Researcher: The target is a helix-turn-helix type 11 domain-containing protein: MNIVDYIPVGYQNAVTRKQLCILTGLSDRKVRDLIADARRETPIINQQDSKGYYIPDTGSIIDMCALRRYVKQEEHRLKSIGWSLKAARRAAGDE

The starting binder is a nanobody: QVQLQESGGGLVQPGGSLRLSCAASGTFESIKLVGWYRQAPGKERELVASIAKNGNAIYAESVEGRFTISRDNVKNTLYLQMNSLKPEDTAMYYCRDNRGSSWGQGTQVTVSS

This is the structural model for those sequences.
């Protein structure tokens, strides 16, 4: 199953996770896992506005701006995880 | 490359029915997800219904129970059966696959007494 086949190009076409479950016939957990895996190869955006998931249309200025915002958000999360991990590794005695 | 062409729109009274068609120029078999969208004047284009190759379908809440999407992979055609039509269903209707980057001309549906 390639979840990317069910995720449309373009913000105006976005589908929710509930809709993806219906389309694929898969559980919510399975759909979340597949999206997480697919994001290793393909940008999949959810703007948290109840519209759901889409692949940014490279010909759309609006979609490319959303992609840049998504990248900044993910970079921020990575820094936050690094801080928490650093503290936890010190407590566990790791380097 | 598959091209999609909408047809079947028209003028209908409230409570009436229409069936929209979307004919593909090539094989429909390679299309994993395809759907109908609509745009009323002054409003954003919105999803009406989509159907996957496996036959599973989703619908906008406003049309669920009234509209039925189907696909015929032999005839390379997507259909939208619209029943119990309301004035708020008036819009230009478009079909599009999940990889499409451009919209066709659409087919106008007008629900008016």
């Amino acid at each position: 199953m390639n979840i990317v086949d069910y995720i449309p190009v373009g913000y105006q076409n976005a589908v929710t996770r509930k809709q993806l479950c219906i389309l694929t016939g898969l559980s919510d957990r399975k759909v979340r896992d597949l999206i997480a895996d697919a994001r290793r190869e393909t940008p999949i955006i959810n703007q948290q506005d109840s519209k759901g998931y889409y692949i940014p249309d490279t010909g759309s200025i609006i979609d490319m701006c959303a992609l840049r915002r998504y990248v900044k958000q993910e970079e921020h999360r990575l820094k936050s995880i690094g801080w928490s991990l650093k503290a936890a590794r010190r407590a566990a005695g790791d380097e | 490359q598959v091209q999609l062409q909408e047809s079947g729109g028209g003028l209908v009274q409230p409570g009436g029915s229409l069936r929209l068609s979307c004919a593909a120029s090539g094989t429909f078999e390679s299309i994993k997800l395809v759907g109908w969208y609509r745009q009323a004047p002054g409003k954003e284009r919105e999803l009406v219904a989509s159907i996957a190759k496996n036959g599973n379908a989703i619908y906008a809440e406003s049309v669920e129970g009234r509209f039925t999407i189907s696909r015929d992979n032999v005839k390379n055609t997507l259909y939208l059966q619209m029943n119990s039509l309301k004035p708020e269903d008036t819009a230009m209707y478009y079909c599009r696959d999940n990889r499409g980057s451009s919209w066709g001309q659409g087919t106008q549906v007008t629900v008016s007494s």

Where does it sit?

Modeller: It covers helical and loop residues of the target. Numbering runs sequentially along each chain, without an antibody scheme. In the binder's CDR1, K32 forms a salt bridge with target D5, and L33 rests against target Y6 and L23. In CDR2, A52 meets target Y6, I58 covers target Q19, I22 and L23, and N54 and N56 hydrogen-bond to that helix's backbone. In CDR3, R96 bonds to target N13, while N98 lies against target P8 and pairs backbones with target V9. All structures and outcomes here come from computation, not laboratory measurement.

Researcher: What does L33F/N56S/N98Y do?

Modeller: Predicted binding is far weaker, so the starting design stays. The variant cannot be placed reliably on the target. It enlarges side chains facing target Y6 and P8 and shortens the one bonded to the backbone of target I22 and L23, but no single mutation can be blamed.

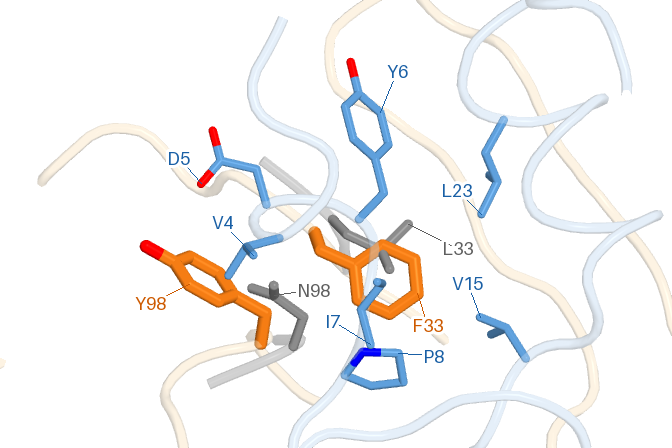
Binder N98Y and L33F are overlaid on the earlier pose near target Y6, P8 and L23, with old side chains gray, new ones orange and target residues blue. The close-ups each come from a single predicted structure, whose polar contacts are dashed; the text follows the consensus of the predictions, so the two can differ.

Researcher: And N56E alone?

Modeller: It underperforms the start in silico. Glutamate touches target I22 but loses asparagine's hydrogen bonds to the I22 and L23 backbone. An amide can donate to backbone carbonyls and a carboxylate cannot, which probably matters here. New framework contacts with target Q12 and N13 do not compensate.

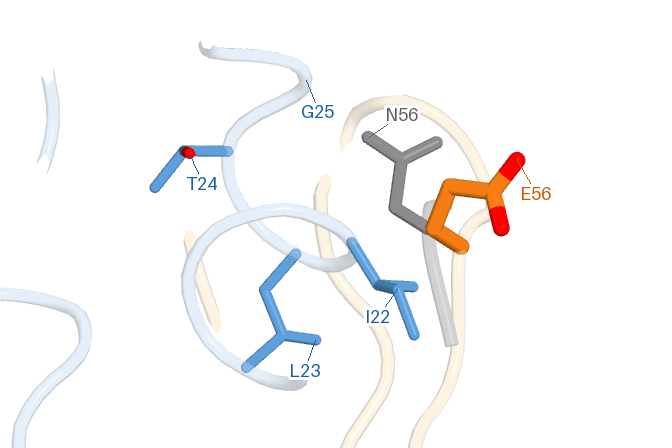
Binder N56E is shown beside target I22, L23, T24 and G25.

Researcher: What about L33V?

Modeller: The modelled interface improves, making this the best design so far. Valine keeps the contact with target Y6 and gives up target L23, while binder N98 gains a hydrogen bond to the Y6 backbone. The smaller side chain may let the neighbouring CDR3 settle more closely.

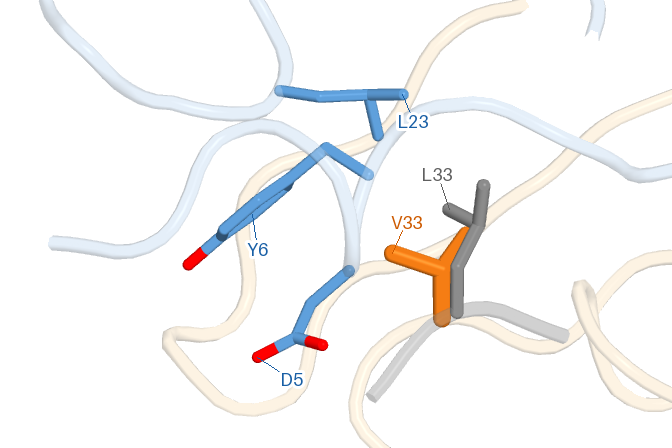
Binder L33V is shown with target D5, Y6 and L23.

Researcher: With V33 in place, how does S50Q/N56Q/R96A fare?

Modeller: It is inferior by the score. Binder Q50 only grazes the target, and A96 loses arginine's light contact with target V9 and N13. Q56 retains an amide but loses the bonds to the backbone of target I22 and L23. Length may therefore matter at 56, though this design does not isolate it.

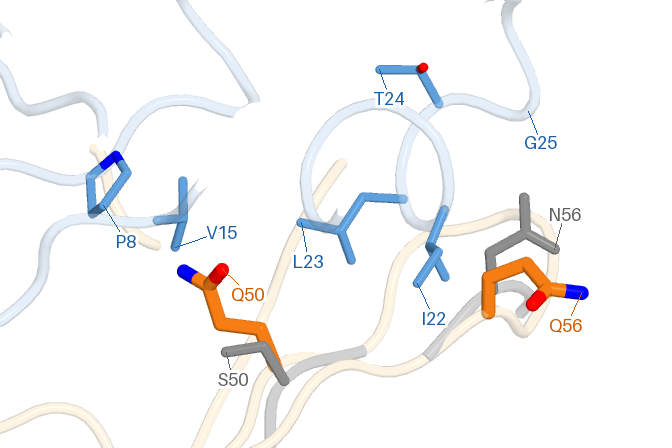
Binder N56Q and S50Q appear with target P8, V15, I22 and L23.

Researcher: What happens with S50K/I58Y/N98W?

Modeller: This is expected to be a weaker binder than the L33V design. K50 gains a hydrogen bond to target Q19, but Y58 loses isoleucine's contact with target L23. W98 leans on target D5, giving up target P8 and the bonds to the D5 and Y6 backbone. Binder K32 also loses its salt bridge.

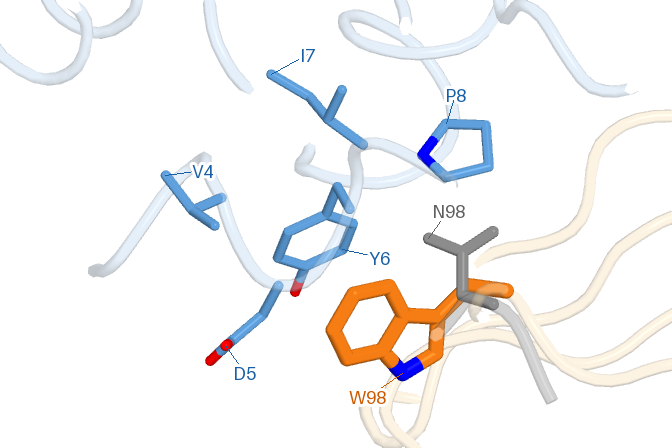
Binder N98W is shown along target V4 through P8.

Researcher: And N98D by itself?

Modeller: The modelled interface deteriorates. Aspartate still rests on target P8 and pairs backbones with target V9, but the hydrogen bonds to the backbone of target D5 and Y6 disappear. The likely cause is that it replaces a donor with a charge while adding no packing in return.

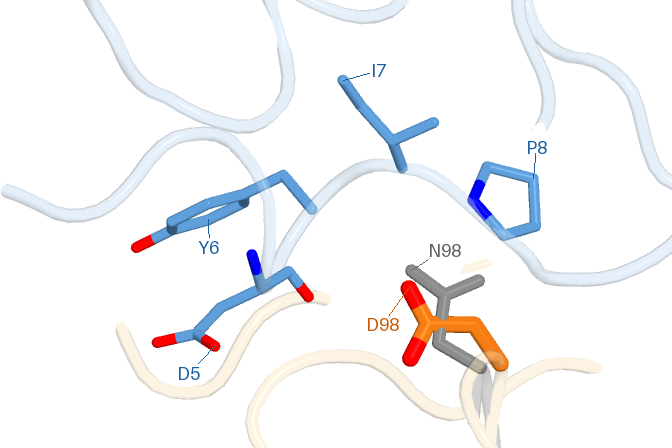
Binder N98D appears beside target D5, Y6, I7 and P8.

Researcher: How does I31V/V33L/R99H compare?

Modeller: It underperforms the best design so far in silico. Binder position 31 has no lasting target contact either way. H99 exchanges arginine's salt bridge with target D5 for packing and bonds to the backbone of target V4 and I7. Leucine, already less favoured at 33, again reaches target L23, and binder N98 loses its bonds to target Y6 and V9.

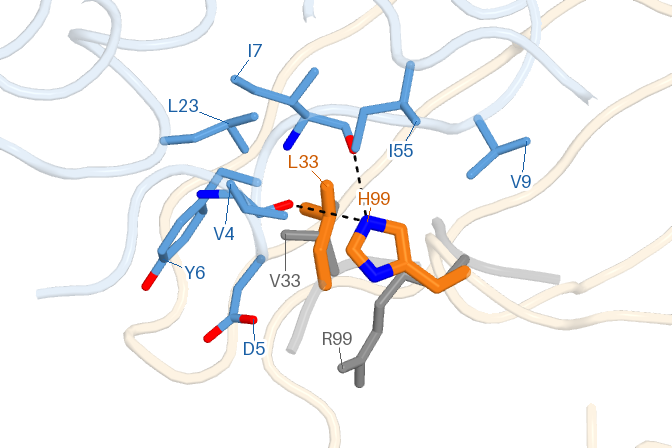
Binder R99H and V33L are shown with target V4, D5, Y6, I7 and L23.

Researcher: What of S50F/N54S/R99F?

Modeller: Predicted binding is weaker. F50 adds packing against target P8 and L23, and F99 against target V4 and D5. However, the R99 salt bridge goes, as do the bonds from binder positions 54 and 56 to the target L23 backbone. The added nonpolar surface apparently does not repay those polar losses.

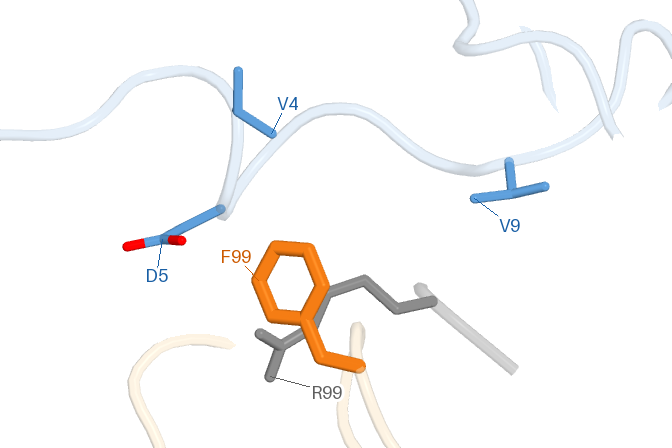
Binder R99F appears with target V4, D5 and V9.

Researcher: What does K32P/K53S/S101T give?

Modeller: It is superior by the score and becomes the best design so far. P32 stays against target D5 without lysine's salt bridge, position 53 remains off the interface, and T101 makes a new contact with target D57. That contact or a stiffer CDR1 could help, but their effects cannot be separated.

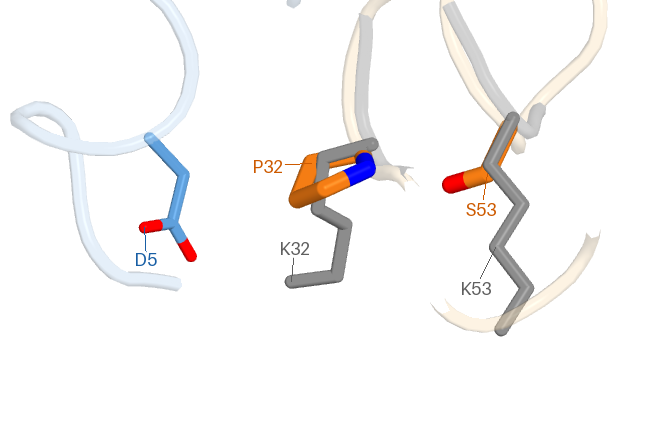
Binder K32P and K53S are shown with target D5.

Researcher: From there, what about P32A/N98W/T101R?

Modeller: That design is expected to bind more weakly. A32 still touches target D5, while R101 leaves target D57 and bonds to target T58. W98 trades asparagine's side-chain hydrogen bonds for packing across target Y6, P8, V15 and L23. The contacts do not reveal which change is costly.

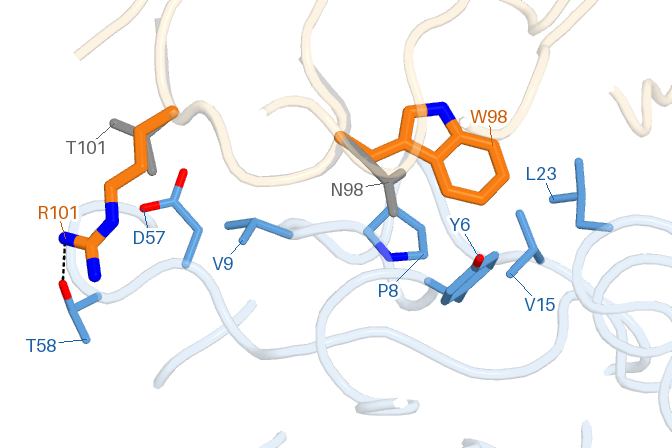
Binder N98W and T101R appear with target Y6, P8, V15, L23, D57 and T58.

Researcher: And P32V/N98Y/G100S?

Modeller: Predicted binding is stronger, and these mutations are carried forward. Y98 gives up the bonds to the backbone of target D5 and Y6 to lie against target Y6, P8, V15 and L23, keeping the backbone pairing with target V9. V32 touches target Y6 as well as D5, binder V33 now reaches target L23, and position 100 still only brushes target V9. Better burial of this hydrophobic patch is plausible, but tyrosine cannot take sole credit: N98Y also appears in L33F/N56S/N98Y, so its neighbours seem to matter.

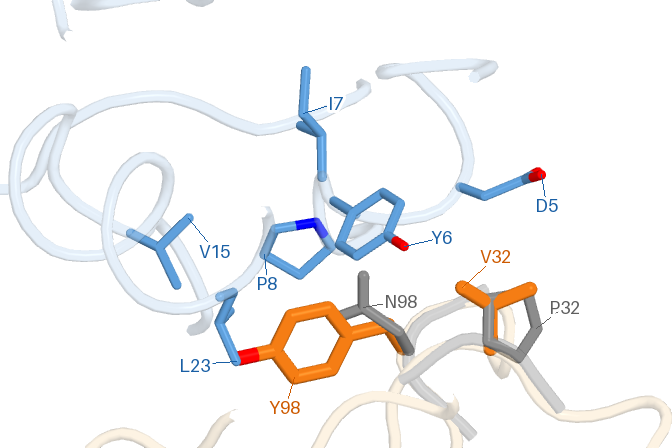
Binder N98Y and P32V are shown with target D5, Y6, P8, V15 and L23.

Researcher: How does S50D/N56D/T101S do on that background?

Modeller: It is far inferior by the score, with no dependable placement on the target. The mutations put carboxylates near hydrophobic target L23, remove the N56 amide and trim the residue touching target D57. Any of these could contribute.

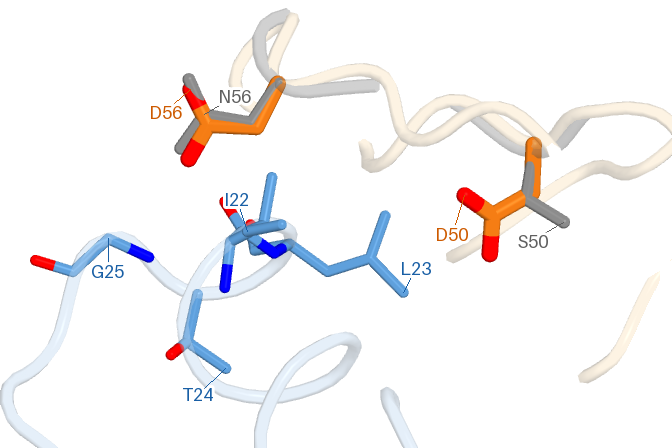
Binder N56D and S50D are overlaid on the earlier pose beside target I22 through G25.

Researcher: What about V33Y/I58Y/Y98F?

Modeller: The modelled interface deteriorates sharply. Y33 leaves target Y6 and lies against target V15 and L23, while F98 loses those residues and sits along target D5 through P8. Y58 loses target L23 too. A large ring at 33 may displace the ring at 98, so this is no clean test of the tyrosine hydroxyl.

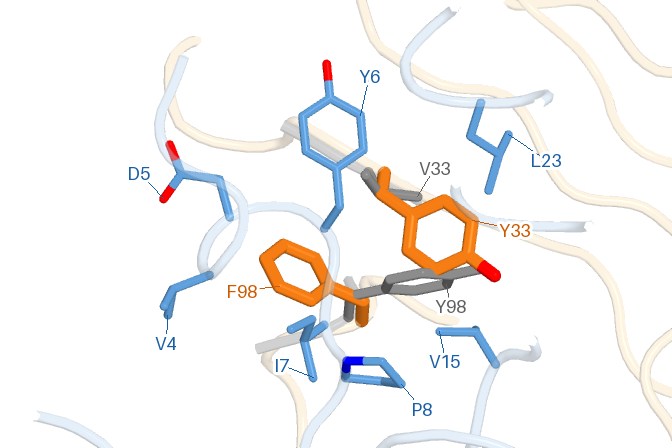
Binder Y98F and V33Y appear with target D5, Y6, P8, V15 and L23.

Researcher: And S50G/A52N/I58E?

Modeller: It underperforms by a wide margin in silico. G50, like serine, only skims target L23. N52 adds hydrogen bonds to target Y6 and the L23 backbone, and E58 adds one to target Q19. Yet binder N54 loses its bond to target L23, N56 its bond to target I22, and Y98 its contact with target Y6. The new polar groups may disrupt a better arrangement.

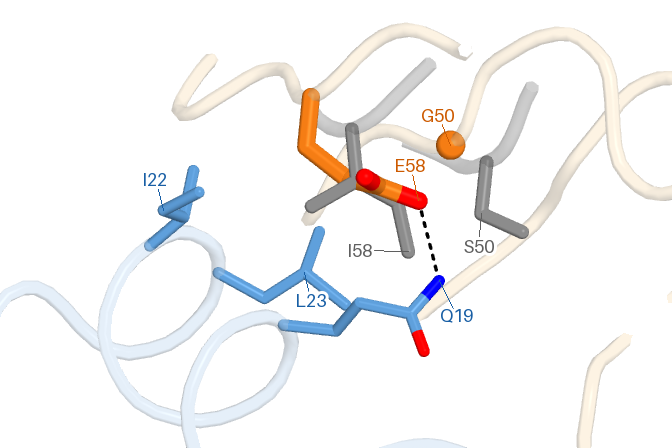
Binder I58E and S50G are shown with target Q19, I22 and L23.

Researcher: What comes of A57Y/S100L/T101Y?

Modeller: Predicted binding is weaker than for the best design so far. Despite their size, binder Y57 and L100 remain marginal contacts. Y101 touches target V9 as well as D57, but binder V33 loses target L23 and A52 loses target Y6. Bulk at the rim may loosen the central packing.

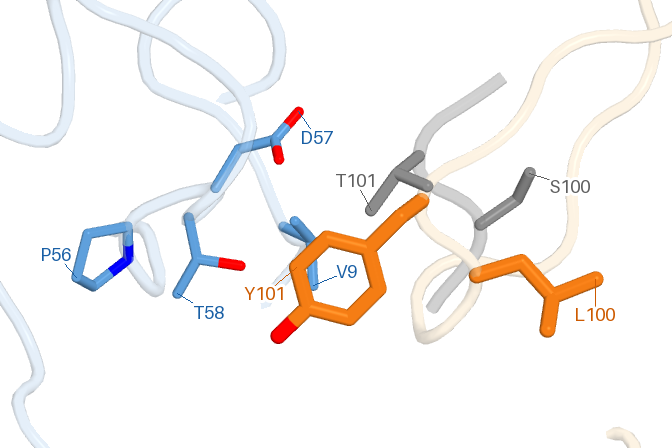
Binder T101Y and S100L appear with target V9, P56, D57 and T58.

Researcher: How does A52W fare?

Modeller: It is expected to be a much weaker binder, and no reliable complex emerges. Alanine's methyl group sits directly against target Y6, so there is probably no room for an indole ring.

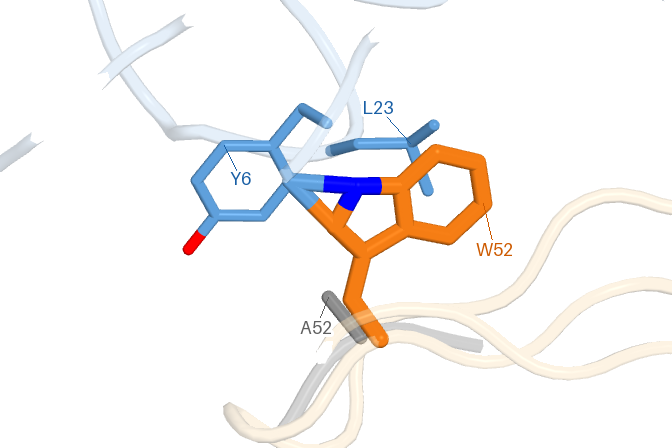
Binder A52W is shown with target Y6 and L23.

Researcher: Which design is best overall?

Modeller: The one carrying K32V/L33V/K53S/N98Y/G100S/S101T, which far outperforms the start in silico and has a confidently predicted interface: QVQLQESGGGLVQPGGSLRLSCAASGTFESIVVVGWYRQAPGKERELVASIASNGNAIYAESVEGRFTISRDNVKNTLYLQMNSLKPEDTAMYYCRDYRSTSWGQGTQVTVSS

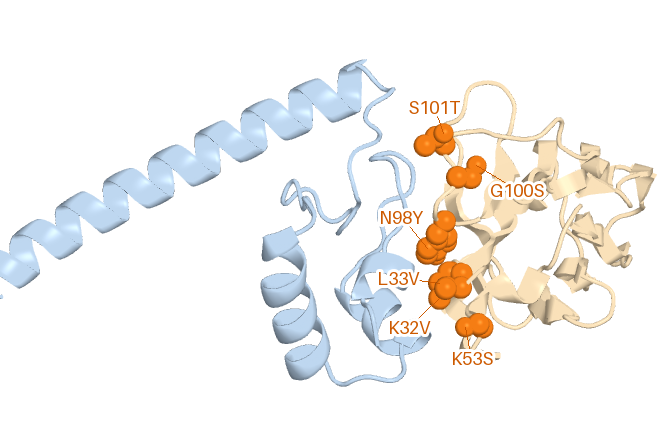
The whole final complex shows the target in pale blue and the binder in pale orange, with side chains that differ from the start as orange spheres.

Researcher: What does this target want from a binder?

Modeller: The predictions favour fitted nonpolar packing over target Y6, P8, V15 and L23, bordered by hydrogen bonds to the target backbone. On the binder, that means tyrosine at 98, its backbone paired with target V9, alongside compact residues: valine at 32 and 33 and alanine at 52. They also favour asparagines at 54 and 56 for the backbone of target I22 and L23, isoleucine at 58 against that helix, arginine retained at 96 and 99, and threonine at 101 beside target D57. Many of these preferences come from combined mutations, so those for V33, A52 and N56 have the most direct support. The predictions argue against acidic side chains at 56 or 98, tryptophan at 52 and, less certainly, aromatic rings at 33 or 58 and extra bulk at the rim.